The binder covers a largely hydrophobic surface of a Lysophospholipase L1-like esterase from Bacteroidota, made up of the target's first strand, the loop after it and the helices on either side. All structures and binding effects here are computational predictions, with no experimental measurement behind them.

Target sequence: MVVIYVGINDVWHKQSSHTGTDYDKYLKFYQALINKIQGAGSKVVLVTPSVVGEKKDGTNELDADLNKYAEGIRSLAAKNNLPVCDLRKVFTEYEAKNNPEDKEKGILTVDRVHLNETGNKLVADQLLPLVK

Starting binder, a 71-residue minibinder: GEPVAFLAAESLNEENFKVLSKLLDKALEVLEELEDEEEEVVFEIEVEGGGDRITLPISRDVEKFENLLFV

This is the structural model for those sequences.
Amino acid sequence: MVVIYVGINDVWHKQSSHTGTDYDKYLKFYQALINKIQGAGSKVVLVTPSVVGEKKDGTNELDADLNKYAEGIRSLAAKNNLPVCDLRKVFTEYEAKNNPEDKEKGILTVDRVHLNETGNKLVADQLLPLVK
Amino acid sequence: GEPVAFLAAESLNEENFKVLSKLLDKALEVLEELEDEEEEVVFEIEVEGGGDRITLPISRDVEKFENLLFV
């Protein structure tokens, strides 16, 4: 079984030109990885990007782009009839419940990007039922 | 448990995809040949230009992946 976890830097370090062009290439490369794994007879799990900044209600600078890439991955999962570990959904719902002070970091991340112990455990809890 | 390969990379662009694809080919071969008693296997490659690091840990213990995940 292969778990694909790629592409948060494609959003985090956003290139200066066309977001749509980068998005289209991202999905083409992602589909090619899926094809290779399935062609070898292996199971595959897709993972959506989590967060860049922990503020609620779409107020982080990259939320729109993260939502777009997450929807792209969900669409690939549906197209290929594959399971998805939807960290985008899980993390944003967790922040809505557990970030009443609307902090930029410290709930699931150490620095708005890198996961803390709570964030790492949340990922593991979501992955376990999909890889068993 | 079943062995799980975690294909982790910071980005997915044309240059990085070529490296990921090659690393994935090797990982799929190892997954097919992996014995029940073998320990975790890690493949690491640096992308030319020195910026990106790509890893592919293979483990039977999913909890080990939480310490290897990139954001």

The binder's first strand pairs with target M1, V3 and Y5, and the following loop sets binder L12 among target V6, Y26, F29, Y30 and L33. Each variant is built on and compared with the template, the best design so far. Mutations always refer to the binder.

P57L replaces a third-strand proline that has no steady target contact. The P57L form is predicted to grip the target more tightly and becomes the template. Leucine makes no steady contact either, though binder L12 gains a backbone hydrogen bond to target T21. The benefit may be indirect, since leucine suits a strand better than proline does.

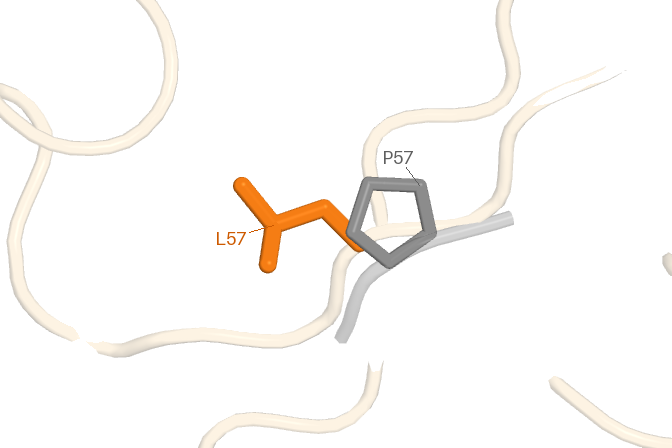
P57L, with no target residue near enough to draw; close-ups show old side chains in gray, new ones in orange and target residues in blue. Dashes in these pictures mark polar contacts in a single prediction; the text counts only contacts that most of the models share.

L31M changes a first-helix leucine that grazes target M1, V2 and S42. The variant's predicted affinity decreases, and the template stays. Methionine packs against target M1, while binder D25 loses its packing on target K36. The contacts offer no clear explanation.

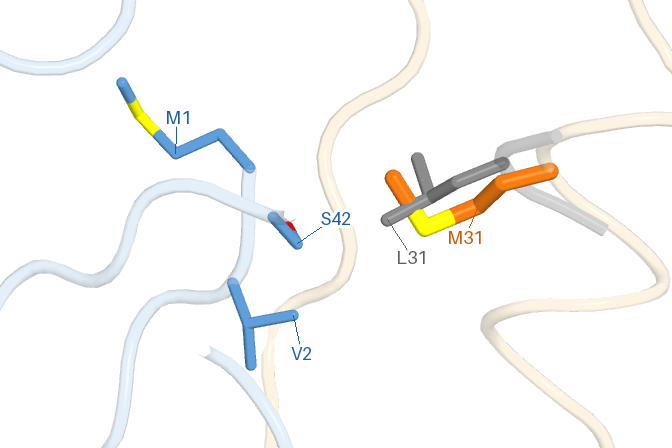
L31M beside target M1, V2 and S42.

L24W enlarges a first-helix leucine that rests on target V2, L33, K36 and I37. Modelled binding with L24W worsens sharply, and it is dropped. Tryptophan reaches target S42 but loses L33, suggesting that the ring is too bulky to sit where leucine does.

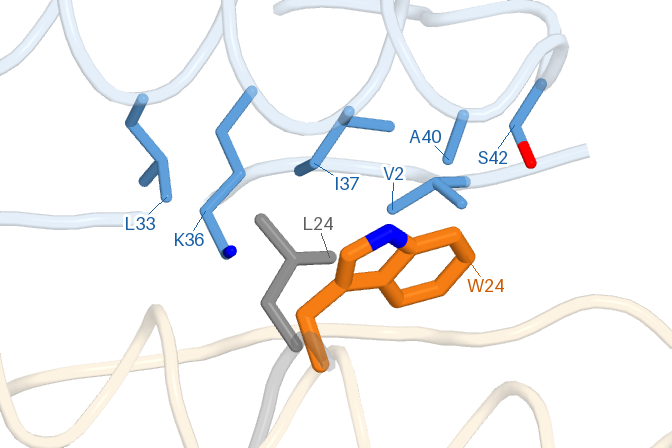
L24W with target V2, L33, K36, I37, A40 and S42.

F6M, A9I and E10T alter the first strand and its exit. Binder F6 packs on target V3 and Y5, A9 pairs with the backbone of target Y5 and G7, and E10 hydrogen-bonds to target N9. Evaluated together, they hurt predicted binding badly and are discarded. Methionine trades target Y5 for L127, isoleucine touches V6 but loses the G7 bond, and threonine keeps only the backbone bond and packing with N9. Any of these losses could contribute.

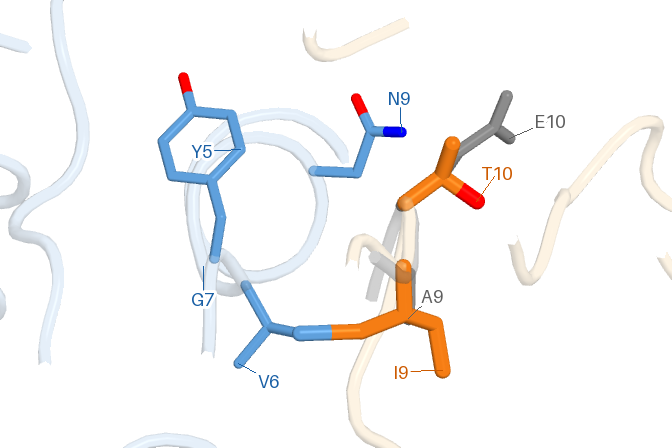
E10T and A9I near target Y5, V6, G7 and N9.

S11G removes a loop side chain that only brushes target V6, N9 and D10. With S11G introduced, computed affinity holds steady, and the template is unchanged. Glycine also makes little contact, so the serine side chain probably contributes little here. New hydrogen bonds elsewhere, to target I8, N9 and D10, bring no net gain.

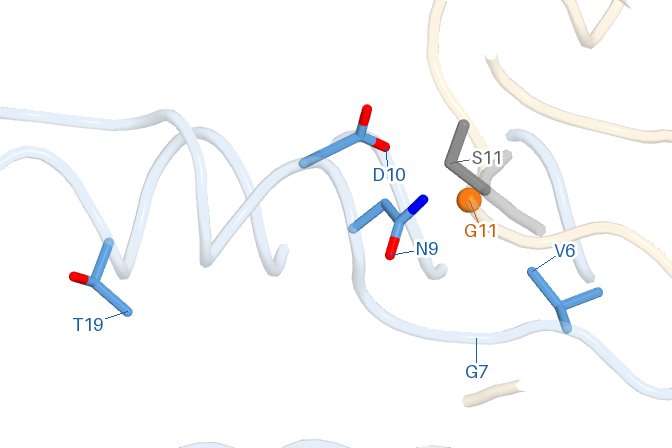
S11G near target V6, G7, N9 and D10.

A9M lengthens the strand alanine whose backbone pairs with target Y5 and G7. In the computational screen, A9M is predicted to leave binding about the same, so alanine stays. Methionine preserves the pairing and packs on target V6. There seems to be room for a larger side chain, although this flexible one earns nothing.

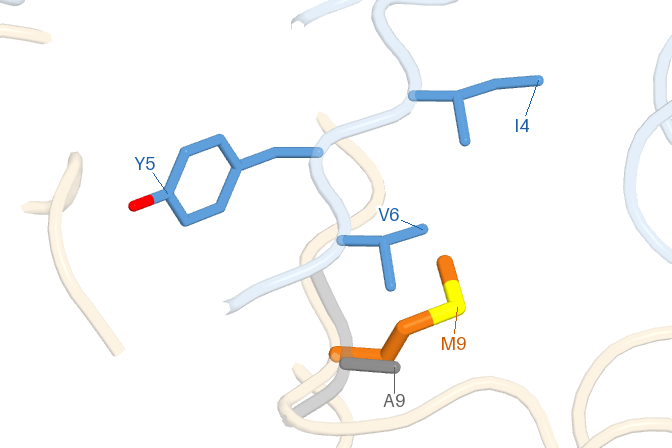
A9M alongside target I4, Y5 and V6.

F17L, L28Y and L69Y come next. In the first helix, binder F17 lies on target F29, A32 and L33, and L28 on target I37 and A40; loop residue L69 contacts target V123. This form is expected to grip less tightly and is set aside. L17 keeps the same partners, Y28 gives up I37 and hydrogen-bonds to S42, and Y69 leaves V123. Lost hydrophobic packing is a plausible cost, but no single mutation can be blamed.

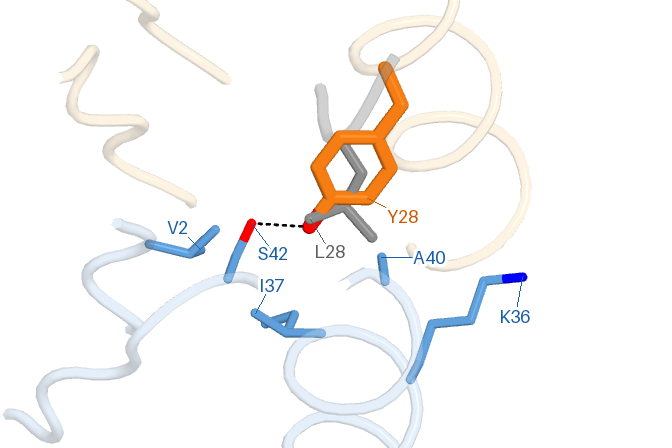
L28Y with target K36, I37, A40 and S42.

E15S, L31M and V62A are combined. Binder loop residue E15 has no steady contact, L31 skims target M1, V2 and S42, and V62 in the second helix packs on target L128. The variant's predicted affinity increases, and all three enter the template. S15 stays clear of the target, M31 packs on target M1 and V2, and A62 meets K132. Binder E66 takes over target L128, and binder P3 extends the backbone pairing with target M1. Since L31M alone was unfavorable, the gain presumably needs the other mutations.

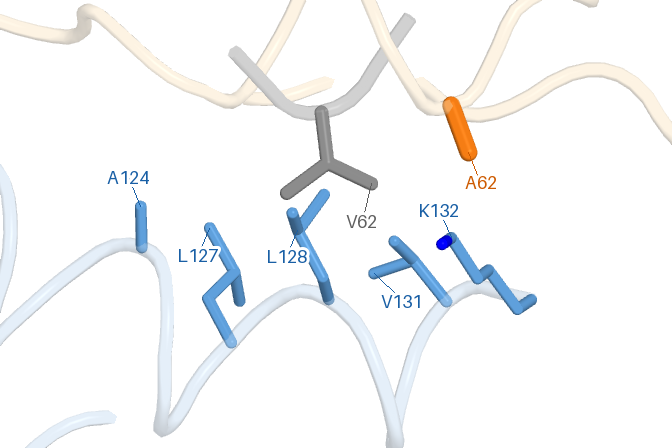
V62A near target L128, V131 and K132.

V71Q changes the binder's last residue, which packs on target H114 and makes a backbone hydrogen bond to target Y5. Computed binding with V71Q worsens, and valine is retained. Glutamine loses that bond and barely reaches target V113 and H114. A compact hydrophobic residue may anchor the tail better than a long polar one.

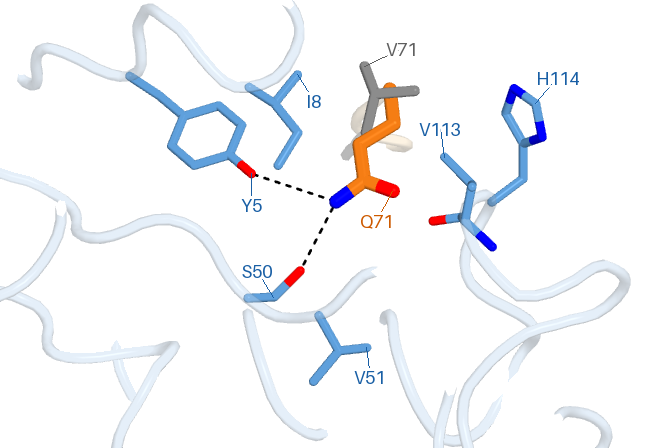
V71Q near target Y5, V113 and H114.

F6R, E10M and L68T replace the phenylalanine on target V3, Y5 and L127, the glutamate bonded to target N9, and a loop leucine lightly touching target N120 and L127. On evaluation, the set greatly hurts predicted binding and is rejected. R6 hardly contacts V3, M10 keeps less hydrogen bonding to N9, and T68 has no steady contact. Binder A9 also loses its backbone pairing. A charge on this hydrophobic patch may unsettle the strand, though F6R is not tested alone.

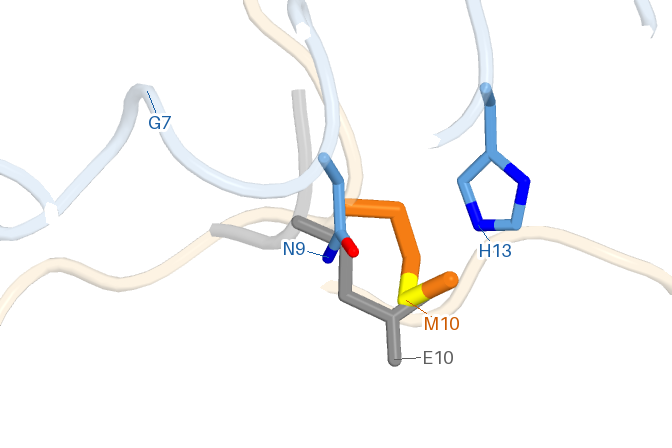
E10M with target G7, N9 and H13.

N13T swaps a loop asparagine in marginal contact with target D10 and F29. With N13T introduced, modelled affinity falls, so asparagine remains. Threonine is similarly peripheral, near target T21 and F29. The contacts do not explain the drop; a branched side chain may suit the loop's shape less well.

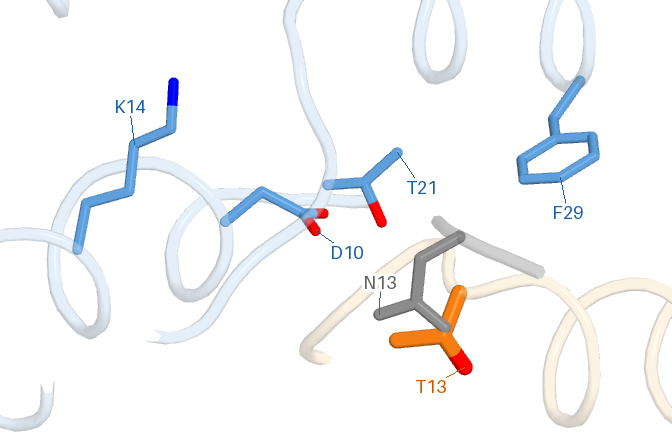
N13T near target D10, T21 and F29.

A8Q, A9V and F17I act on the strand and first helix. Binder A8 packs on target Y5, A9 pairs with target Y5 and G7, and F17 covers target F29, A32 and L33. The screen predicts stronger binding, and all three are carried forward. Q8 stays on Y5, V9 keeps the pairing and adds packing on V6, and I17 holds F29 and L33. Valine's preference for strands could help, but the credit belongs to the set.

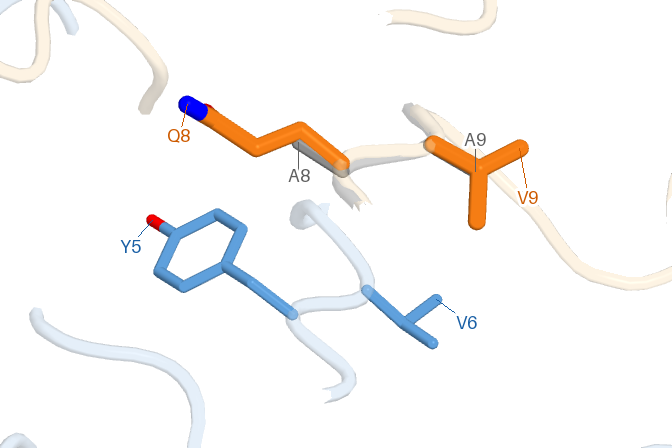
A9V and A8Q against target Y5 and V6.

F6W, Q8P and E14D replace binder residues that pack on target V3, Y5 and L127 (F6), on Y5 (Q8) and on F29 (loop residue E14). This form is predicted to grip far less tightly and is not kept. W6 retains its partners, P8 nearly loses Y5, and D14 trades F29 for a salt bridge with target K25. Proline, which lacks a backbone NH and distorts strands, is a reasonable but unproven suspect.

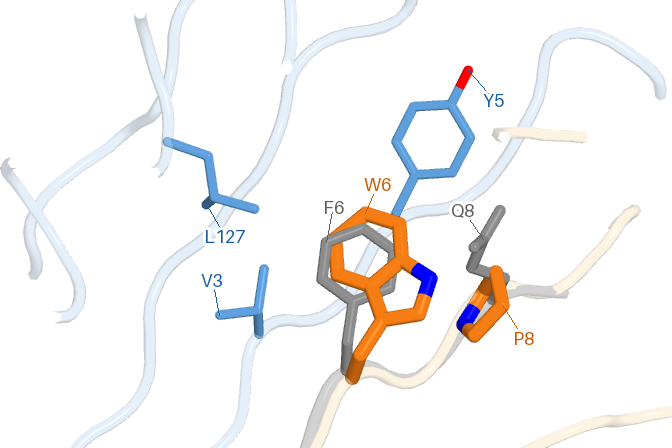
F6W and Q8P with target V3, Y5 and L127.

I17H changes the helix isoleucine lying on target F29 and L33. The variant's computed affinity increases, making it the template. Histidine packs only on F29, while binder L12 picks up target L33, and binder S11 and N13 settle against target N9 and T21. The small ring may suit F29 while letting the preceding loop sit closer.

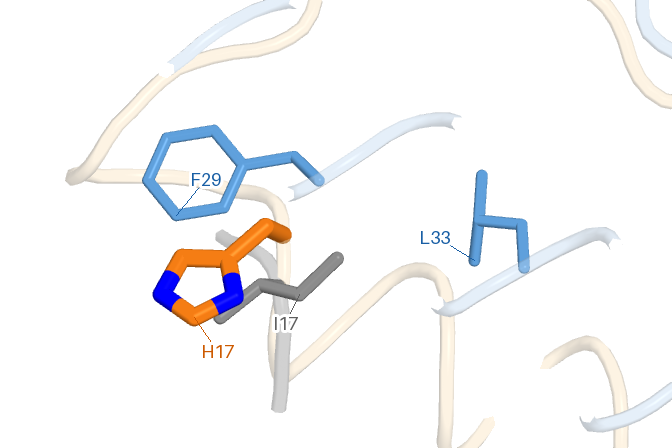
I17H beside target F29 and L33.

V9A restores the starting alanine in place of a valine that pairs with target Y5 and G7 and packs on V6. Predicted binding with V9A worsens greatly, and valine stays. The pairing survives, but the V6 contact disappears, as do binder L12's backbone bonds to target D10 and T21. Methionine reached V6 earlier without benefit, so valine's value may lie in bracing the strand and loop in this later template.

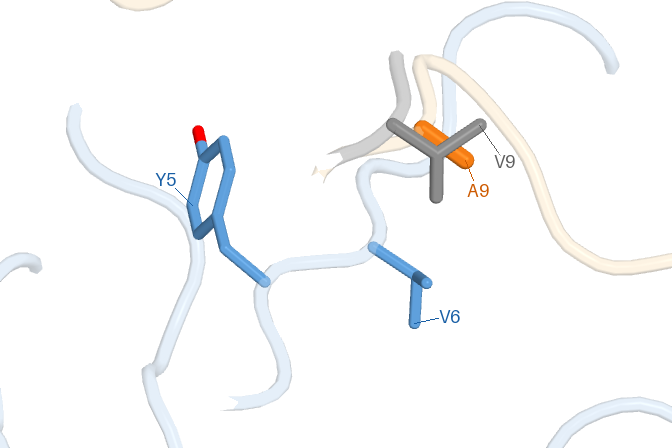
V9A next to target Y5 and V6.

L7I, E14L and D25Q alter the strand leucine paired with target V3 and Y5, the glutamate that now touches target F29 and forms a salt bridge with K25, and the helix aspartate that forms one with target K36. Evaluated as a group, they hurt modelled binding severely and are dropped. I7 keeps the pairing and adds target V2, and L14 stays on F29, but both salt bridges vanish. Losing the charge partners of these lysines is a likely cause, though it is not isolated.

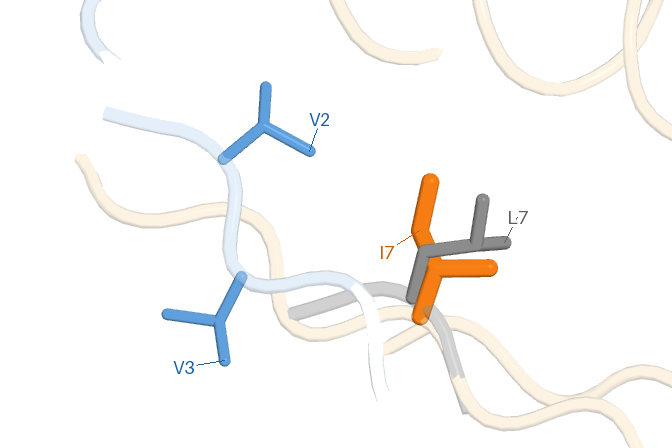
L7I with target V2 and V3.

The best design is the template established by I17H. It differs from the start by A8Q, A9V, E15S, F17H, L31M, P57L and V62A, and is predicted to bind far better, with a confidently modelled interface.

Final binder: GEPVAFLQVESLNESNHKVLSKLLDKALEVMEELEDEEEEVVFEIEVEGGGDRITLLISRDAEKFENLLFV

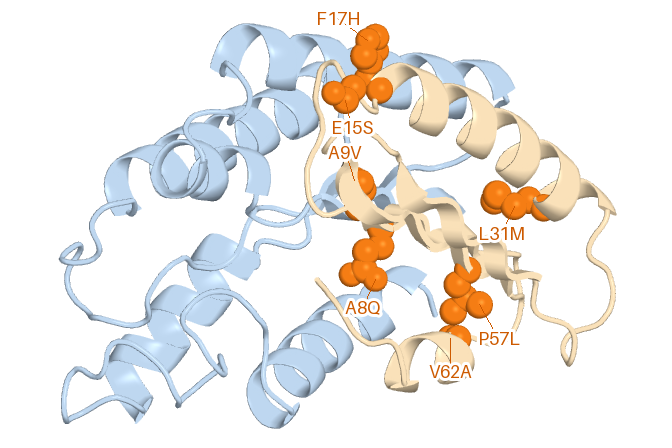
The final complex, with the target in pale blue, the binder in pale orange and side chains that differ from the start as orange spheres.

For this target, the predictions favor a binder strand paired with target M1, V3, Y5 and G7, with valine at binder position 9 against target V6. Single mutations also support leucine over tryptophan at 24, histidine over isoleucine at 17 beside target F29, asparagine over threonine at 13, valine over glutamine at 71, and leucine over proline at 57, away from the interface. Binder L12 and F70 make broad hydrophobic contacts around target F29 and V123 respectively, but neither is varied.

Combined mutations give weaker support for keeping binder F6 on target V3, Y5 and L127, E10 by target N9, L28 on target A40, and acidic residues at 14 and 25 opposite target K25 and K36. The predictions argue against added bulk at 24 and alanine at 9 in the final design and, more tentatively, against a charge at 6, proline in the pairing strand and neutralizing the acids that face the target's lysines.